# Substitutions in an antibody Fv against a Bacillota bacteriocin immunity protein

A phenylalanine, set among lysine and arginine side chains on a helical surface, distinguished this site on a bacteriocin immunity protein from Bacillota. All structures and binding outcomes described here were computed, and none was measured.

Target sequence: MRNGGQLTSQEFEEIKMLACKAIRASNKKSAEPFIKRLDFMQKTLDIEPYKRNVLAELVSYVSAASGRVSDKEHWIGAVNQSLFKLEPSSEDIGEMI

Starting Fv: VH: QVQLQESGPGLVKPSETLSLTCTVSGFSVSSHSNHWVRQAPGKGLEWLGVIYTNGDTDYNTPFTSRLTISVDTSKNQFSLKLSSVTAADTAVYYCARFYSGTLDHWGQGTLVTVSS VL: EIVLTQSPDFQSVTPKEKVTITCRASQSVGIFLHWYQQKPDQSPKLLIKHASTLVSGIPSRFSGSGSGTDFTLTINSLEAEDAATYYCQQAYVGTLTFGQGTKLEIK

Modelled complex:
């Protein structure tokens, strides 16, 4: 049994792409497919508890940033912070170098 | 070894509620998301719904008003209730475990006939 | 809803020959497309996960390819026990869907 693993670079790039597409969608209905994929990933990926919690927060922030919202820049900021915490290459690059 | 086994009545009257239980062994029912899939005689596979490890559920759109999936961790079981059944709900019902992106283990299936 | 369309619906094939089954998705599912085998009166059995990864214990004559919307299951040298119905299935989103199935007979 695995209690979690590392987020792969492919998984991270998909998460980032989905977040971007959801935020850029013209309305909440158009964002829904991307948010549903993100939510499914959060619920089913075998990743460590810290990363799972960050991903769950990301899904919530992406939903809040999608469509026409009055404080969109605030939620985009929260999305970017969550993506930074998820990014495997910043930690891997530091250890490799 | 991972095993799933469906149980419940094989005959249900129209308009009543179809109720099935899946008993799992070799893993905790709460450690994986678990699914229900059915197959009408001579037809293809139809996904019904899932219960996730956090207790959330997702249901196939035609069933959202009639379907409930629940879990009993103390018995290592998850269950399906489908209300207001008709002859169209006659099928073999499978439970299945979701692991690593796939439905990797399935029960043997149980036939439920809806007939007056 | 993501619709999966398989081709052909039915195929009768001589043993030792190559069989190709296709699955087309109504929208991109990336590599999150899986193949199942179902023999008569049995539950489905996972063959190929993530478009191309062969499941442990499945014979190497089975292979899968594709990404996005177009996927292929190949059986390189068909054996008698391969007579079954084959389903593709997406697990890209939580509302999972199956293709309509391809029934394969050996003649």
């Amino acid at each position: 049994m695995r209690n979690g693993g590392q987020l792969t670079s492919q998984e991270f790039e998909e998460i980032k792409m989905l977040a971007c597409k959801a935020i850029r969608a013209s309305n909440k209905k158009s964002a829904e497919p991307f948010i549903k994929r993100l939510d499914f990933m959060q619920k089913t990926l075998d990743i460590e508890p810290y990363k799972r919690n960050v991903l769950a927060e990301l899904v919530s922030y992406v939903s809040a940033a999608s469509g026409r919202v009055s404080d969109k820049e605030h939620w985009i900021g929260a999305v970017n912070q969550s993506l930074f915490k998820l990014e495997p290459s910043s930690e891997d690059i530091g250890e490799m170098i | 070894q991972v095993q799933l086994q469906e149980s419940g009545p094989g005959l249900v009257k129209p308009s009543e509620t179809l109720s099935l239980t899946c008993t799992v062994s070799g893993f905790s029912v709460s450690s994986h998301s678990n699914h229900w899939v059915r197959q009408a005689p001579g037809k293809g596979l139809e996904w019904l719904g899932v219960i996730y490890t956090n207790g959330d559920t997702d249901y196939n759109t035609p069933f959202t008003s009639r379907l409930t999936i629940s879990v009993d961790t103390s018995k290592n079981q998850f269950s399906l209730k489908l209300s207001s059944v008709t002859a169209a709900d006659t099928a073999v019902y499978y439970c299945a475990r979701f692991y690593s992106g796939t439905l990797d283990h399935w029960g043997q299936g149980t036939l439920v006939t809806v007939s007056s | 809803e993501i619709v999966l369309t398989q081709s052909p619906d039915f195929q009768s094939v001589t043993p030792k020959e190559k069989v190709t089954i296709t699955c087309r998705a109504s929208q991109s599912v990336g590599i999150f497309l899986h193949w199942y085998q179902q023999k008569p009166d049995q539950s489905p059995k996972l063959l190929i996960k993530h478009a191309s990864t062969l499941v442990s214990g499945i014979p190497s004559r089975f292979s899968g390819s594709g990404s996005g919307t177009d996927f292929t299951l190949t059986i390189n040298s068909l054996e008698a026990e391969d007579a079954a119905t084959y389903y593709c299935q997406q697990a890209y989103v939580g509302t999972l869907t199956f293709g309509q199935g391809t029934k394969l007979e050996i003649k």

Binder residues carry the prefix H: (heavy chain) or L: (light chain), and target residues carry none. Numbering is sequential along each chain.

In the starting model, H:Tyr52 and H:Phe98 lay against Phe40 and Thr44, while H:Tyr52 and H:Asp56 met Lys43. L:Phe32, L:Tyr92 and L:Val93 gathered around Arg37. Each trial modified the working design, meaning the best so far, and was compared with it.

## Trial 1: L:V93W and L:G94D

L:Val93 rested against Arg37, and L:Gly94 grazed Phe40. Together, L:V93W and L:G94D were a large predicted loss for binding. The variant could not be placed reliably on the target. Added bulk or a carboxylate beside the Phe40 ring may have been responsible.

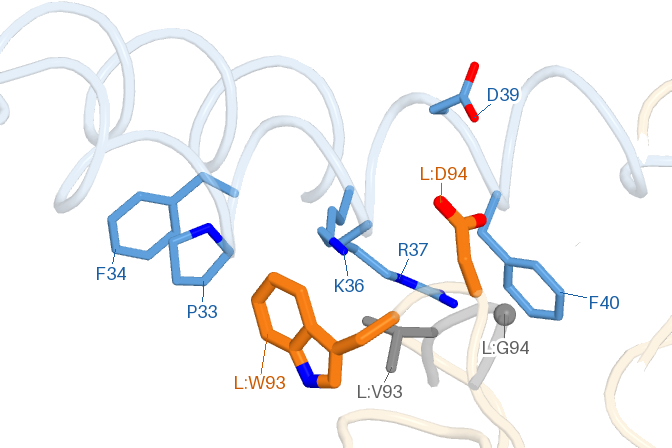
L:V93W and L:G94D overlaid on the earlier pose, with old side chains gray, new ones orange, and target residues including Lys36, Arg37 and Phe40 blue. Dashes in these pictures mark polar contacts in a single prediction; a bond that most other predictions lack is treated as absent in the text.

## Trial 2: L:Y92Q

L:Tyr92 packed against Arg37 and hydrogen-bonded to it through the binder's backbone. Predicted affinity after L:Y92Q stood far below that of the working design. No dependable pose emerged. Since glutamine offers the same backbone groups, the missing ring was the likelier cause.

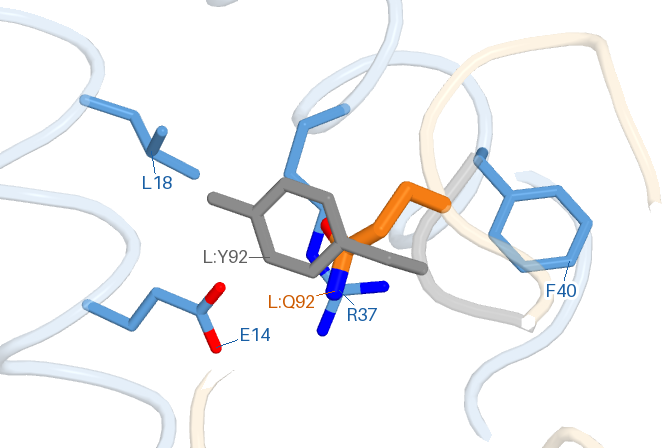
L:Y92Q overlaid on the earlier pose near Glu14, Leu18, Arg37 and Phe40.

## Trial 3: H:Y99K and L:F32Y

H:Tyr99 had no consistent target contact, whereas L:Phe32 lay against Glu14 and Arg37. With H:Y99K and L:F32Y, the modelled grip was tighter than before, and both were carried forward. L:Tyr32 still packed against Arg37 and now hydrogen-bonded to it and to Glu14, while H:Lys99 found no steady partner. A hydroxyl serving two charged neighbours plausibly explained the gain, although neither substitution was tested alone.

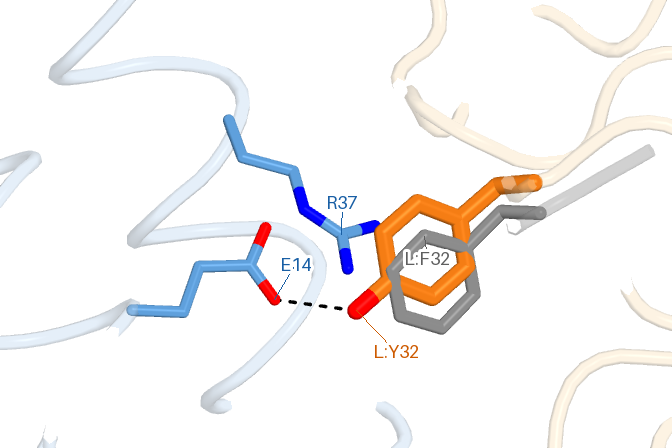
L:F32Y with Glu14 and Arg37.

## Trial 4: L:V93Y

L:Val93 now touched both Lys36 and Arg37. In the model, L:V93Y appeared to leave the Fv much worse at binding. The tyrosine kept both contacts and also reached Pro33, so the contacts did not explain the loss.

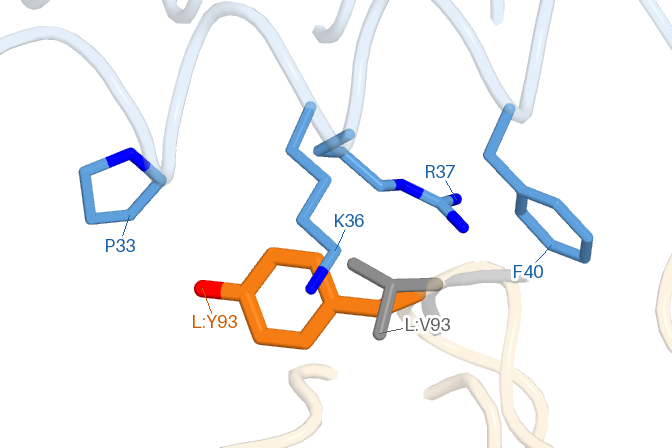
L:V93Y with Pro33, Lys36, Arg37 and Phe40.

## Trial 5: H:F98M and L:Y92E

H:Phe98 sat against Phe40 and Thr44, and L:Tyr92 against Arg37. Combining H:F98M with L:Y92E was a large loss for computed binding. The resulting pose was uncertain. Removing an aromatic ring from each of two patches probably cost packing that a negative charge near Arg37 could not replace.

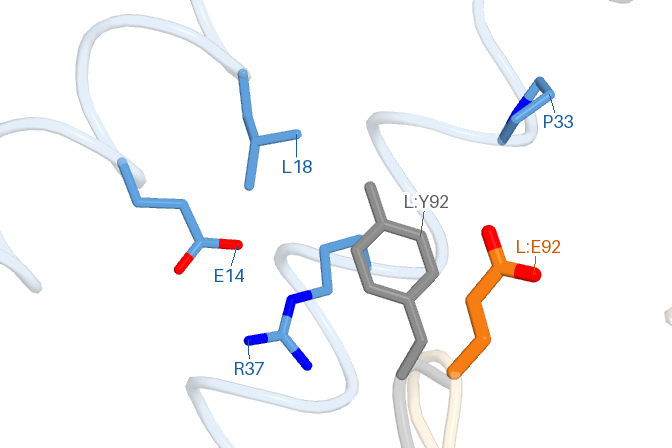
L:Y92E overlaid on the earlier pose near Glu14, Leu18 and Arg37.

## Trial 6: H:Y52R and L:Y92S

H:Tyr52 spanned Phe40, Lys43 and Thr44, while L:Tyr92 engaged Arg37. Expected affinity after H:Y52R and L:Y92S fell far below that of the working design. No reliable complex was obtained. Arginine may have been repelled by Lys43, and serine was probably too small to cover Arg37.

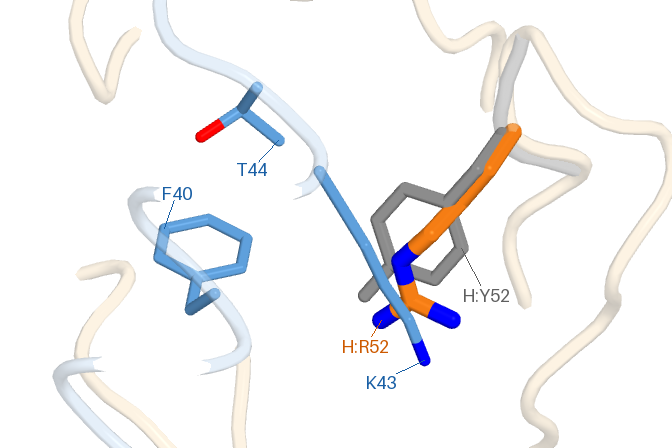
H:Y52R overlaid on the earlier pose near Phe40, Lys43 and Thr44.

## Trial 7: H:D56W and L:Y32E

H:Asp56 formed a salt bridge with Lys43, and L:Tyr32 hydrogen-bonded to Glu14 and Arg37. The variant carrying H:D56W and L:Y32E had a far looser predicted grip. Its placement was unresolved. Tryptophan could not supply the ion pair, and glutamate may have brought a like charge too near Glu14.

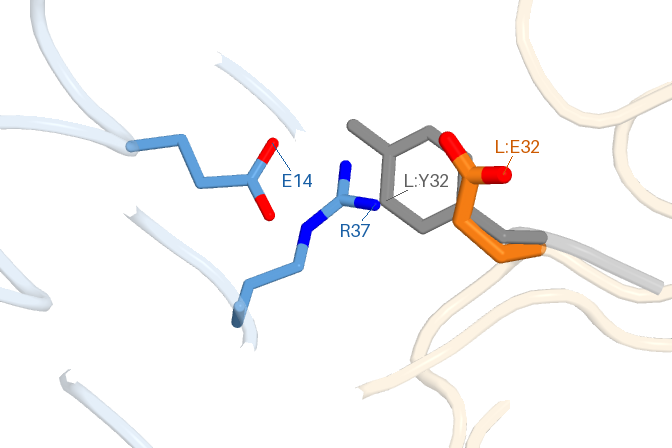
L:Y32E overlaid on the earlier pose near Glu14 and Arg37.

## Trial 8: L:T95P

L:Thr95, in CDR-L3, made no sustained contact with the target. In the model, L:T95P appeared to make the Fv a much better binder, and it was retained. The proline made no sustained contact either, but Lys43 exchanged its salt bridge with H:Asp56 for one with H:Asp58, and H:Tyr52 left Phe40. These shifts did not readily account for the gain. Proline restricts backbone rotation and may have steadied the loop facing Arg37.

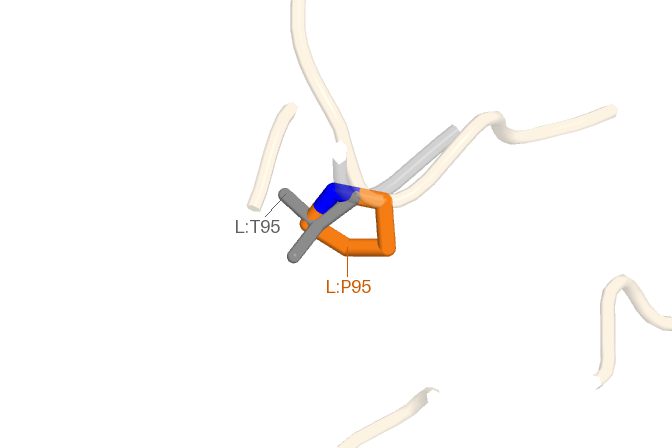
L:T95P, with no target residue close enough to be drawn.

## Trial 9: H:T53R and L:Y92L

H:Thr53, in CDR-H2, only brushed Arg52, while L:Tyr92 lay along Arg37. H:T53R with L:Y92L was a predicted loss for binding. H:Arg53 hydrogen-bonded to the backbone of Gln42, Thr44 and Leu45 but pressed against the similarly charged Arg52, and the H:Asp58 salt bridge disappeared. L:Leu92 preserved both interactions with Arg37. Repulsion, the lost bridge or the missing ring may have outweighed the new bonds.

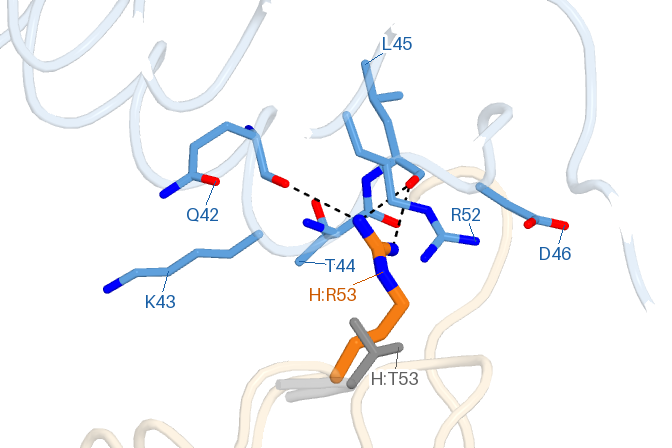
H:T53R with Gln42, Thr44, Leu45 and Arg52.

## Trial 10: H:S30T and L:G94P

H:Ser30, in CDR-H1, had no regular target partner, and L:Gly94 scarcely reached Phe40. Computed affinity after H:S30T and L:G94P stood above that of the working design, and both were kept. L:Pro94 packed against Lys36 and Phe40, and its backbone hydrogen-bonded to Lys36. H:Tyr52 regained Phe40, and Lys43 returned from H:Asp58 to H:Asp56. As H:Thr30 remained unengaged, the proline's nonpolar ring was the more plausible contributor, though its effect was not isolated.

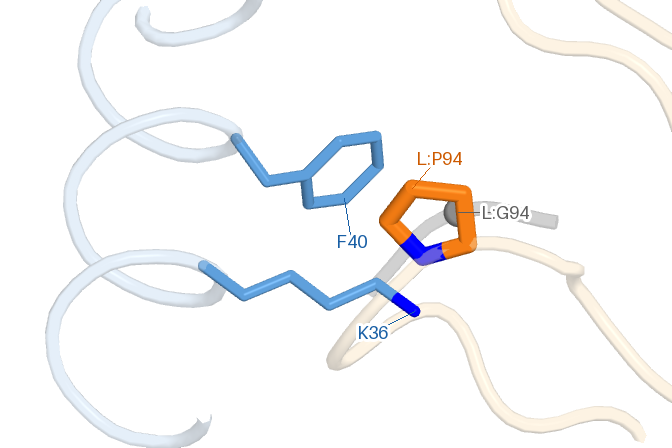
L:G94P with Lys36 and Phe40.

## Trial 11: H:Y52K

H:Tyr52 again contacted Phe40, Lys43 and Thr44. The H:Y52K variant's modelled grip was far looser than before. No trustworthy pose was found. Like the earlier arginine, lysine replaced a broad ring with a positive charge beside Lys43, which probably disfavoured the complex.

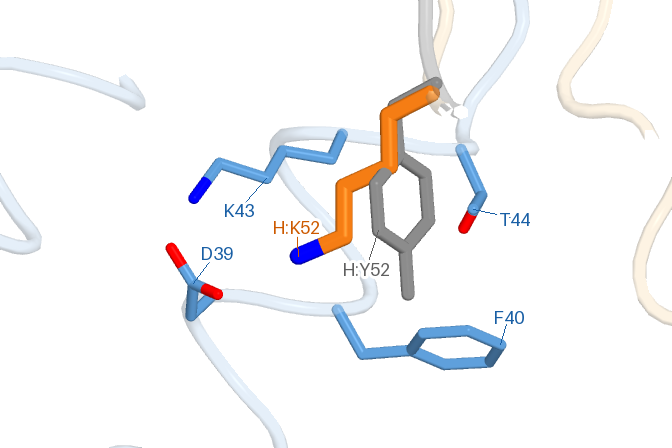
H:Y52K with Asp39, Phe40, Lys43 and Thr44.

## Trial 12: H:D56Q and H:F98I

H:Asp56 paired with Lys43, and H:Phe98 met Phe40 and Thr44. In the model, H:D56Q and H:F98I appeared to leave the Fv worse at binding. The neutral H:Gln56 only skimmed Lys43, and H:Ile98 held no steady contact. Either the lost ion pair or the lost aromatic packing could have explained the decline.

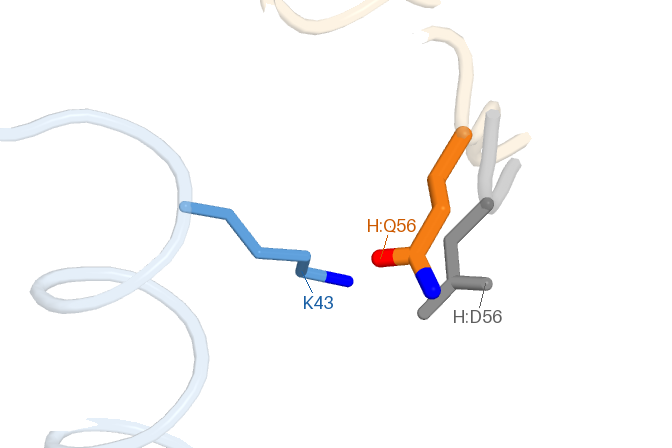
H:D56Q with Lys43.

## Trial 13: H:G101S and L:G30S

Neither H:Gly101 in CDR-H3 nor L:Gly30 in CDR-L1 consistently touched the target. H:G101S with L:G30S was predicted to be roughly binding-neutral and was not retained. The serines were equally unengaged, suggesting that their hydroxyls had no target partner within reach.

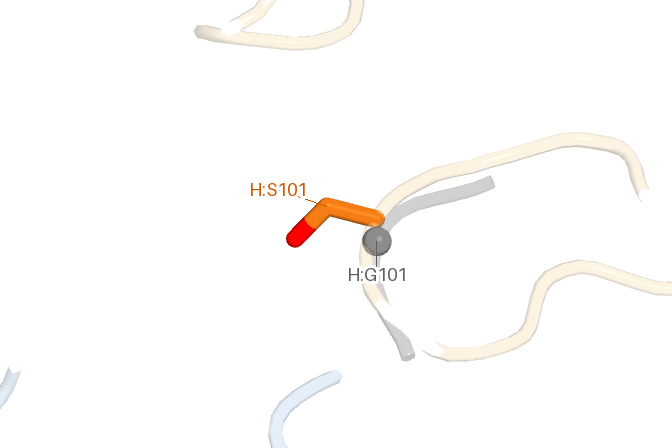
H:G101S, with no target residue near enough to be shown.

## Trial 14: H:T53W and H:F98V

H:Thr53 lightly touched Lys43 and Arg52, while H:Phe98 rested on Phe40 and Thr44. Predicted affinity after H:T53W and H:F98V stood below that of the working design. H:Trp53 hydrogen-bonded to the Lys43 backbone and leaned on Arg52, but H:Val98 lost steady contact. As with isoleucine, a short branched side chain seemed unable to reach Phe40, although the tryptophan may also have carried a cost.

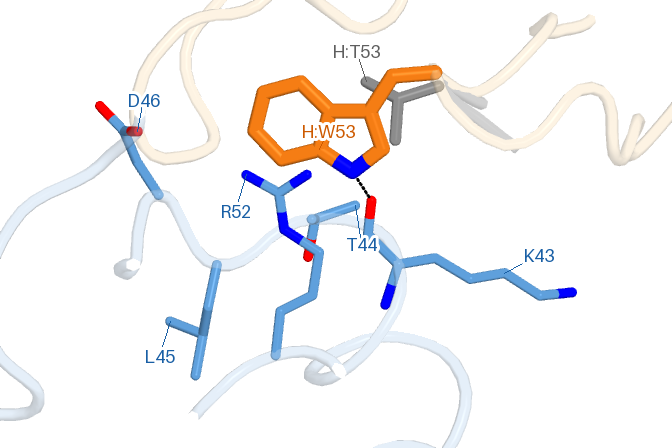
H:T53W with Lys43, Thr44 and Arg52.

## Trial 15: H:G101S

H:Gly101, which lacked a stable target contact, was next replaced alone. The H:G101S variant's computed grip was about as tight as before, and the glycine was kept. Serine again found no target partner, consistent with a peripheral position.

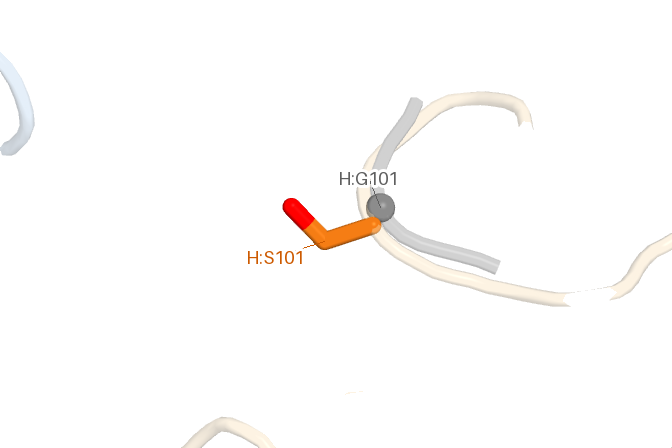
H:G101S alone, with no target residue within drawing range.

## Trial 16: H:N54W and H:D56E

H:Asn54 just reached Lys43, which H:Asp56 held by packing and a salt bridge. In the model, H:N54W and H:D56E left the Fv not appreciably better or worse at binding, and neither was adopted. H:Glu56 kept only the salt bridge, while H:Trp54 packed against Lys43. Preserving the charge may have sufficed, or opposing effects may have cancelled.

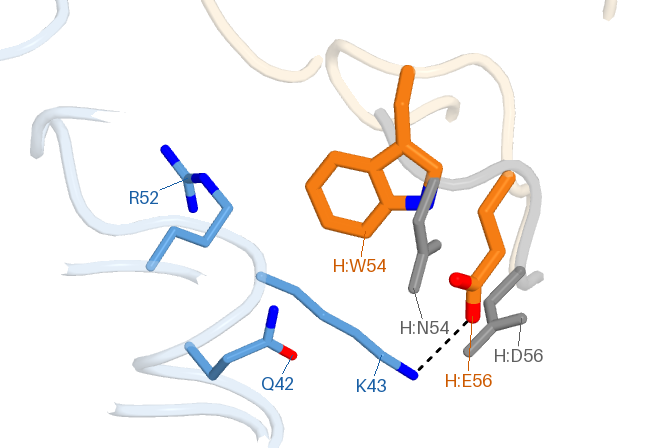
H:N54W and H:D56E with Gln42, Lys43 and Arg52.

## Trial 17: H:D56E and L:Y92V

H:Asp56 bridged to Lys43, and L:Tyr92 engaged Arg37. H:D56E with L:Y92V was a loss for predicted binding. H:Glu56 retained the salt bridge, joined by H:Asp58, and L:Val92 kept both Arg37 interactions, but L:Pro94 lost its hydrogen bond to Lys36. Because H:D56E had been tolerated in another pairing, the smaller side chain at L:92 was the likelier cause.

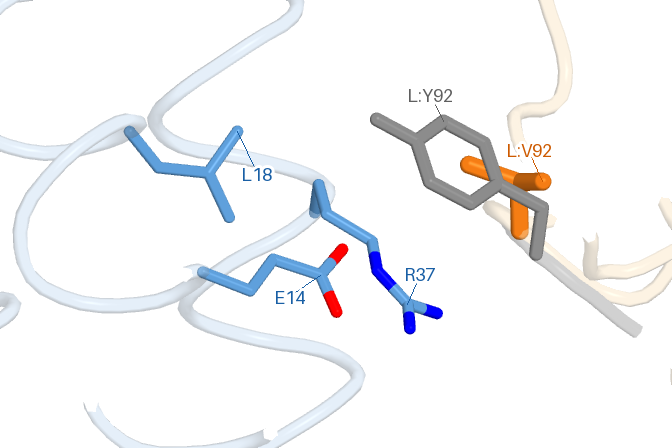
L:Y92V with Glu14, Leu18 and Arg37.

## The resulting design

The best design came from trial 10 and carried H:S30T, H:Y99K, L:F32Y, L:G94P and L:T95P. It was predicted to bind far better than the starting Fv, with a confidently modelled interface.

Final Fv: VH: QVQLQESGPGLVKPSETLSLTCTVSGFSVTSHSNHWVRQAPGKGLEWLGVIYTNGDTDYNTPFTSRLTISVDTSKNQFSLKLSSVTAADTAVYYCARFKSGTLDHWGQGTLVTVSS VL: EIVLTQSPDFQSVTPKEKVTITCRASQSVGIYLHWYQQKPDQSPKLLIKHASTLVSGIPSRFSGSGSGTDFTLTINSLEAEDAATYYCQQAYVPPLTFGQGTKLEIK

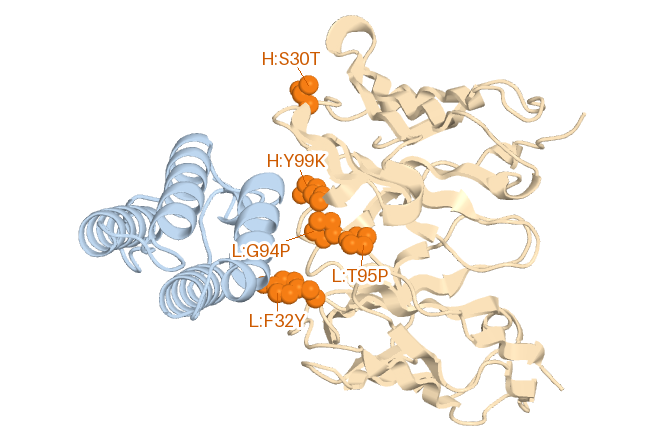
The whole final complex, with the target pale blue, the binder pale orange and side chains that differ from the start as orange spheres.

## What the predictions favoured

Around Arg37, the predictions favoured two tyrosines: L:Tyr32 to hydrogen-bond with Glu14 and Arg37, and L:Tyr92 to pack along the arginine. Every variant lacking L:Tyr92 fared worse, although only glutamine was tested alone. The rest of CDR-L3 did best with a compact L:Val93 against Lys36 and Arg37, L:Pro94 against Lys36 and Phe40, and L:Pro95, which probably shaped the loop. L:Leu96, never varied, added nonpolar contact with Phe40.

Around Phe40 and Thr44, the predictions favoured the aromatic rings of H:Tyr52 and H:Phe98, with an acidic residue at H:56 to pair with Lys43. H:Lys99 lay near the like charge of Arg2, so its retention did not establish a preference for lysine.

The clearest features to avoid were a positive charge at H:52, a bulky aromatic at L:93 and loss of the ring at L:92. Paired substitutions also argued, less directly, against aliphatic residues at H:98 and acidic ones at L:32 or L:94.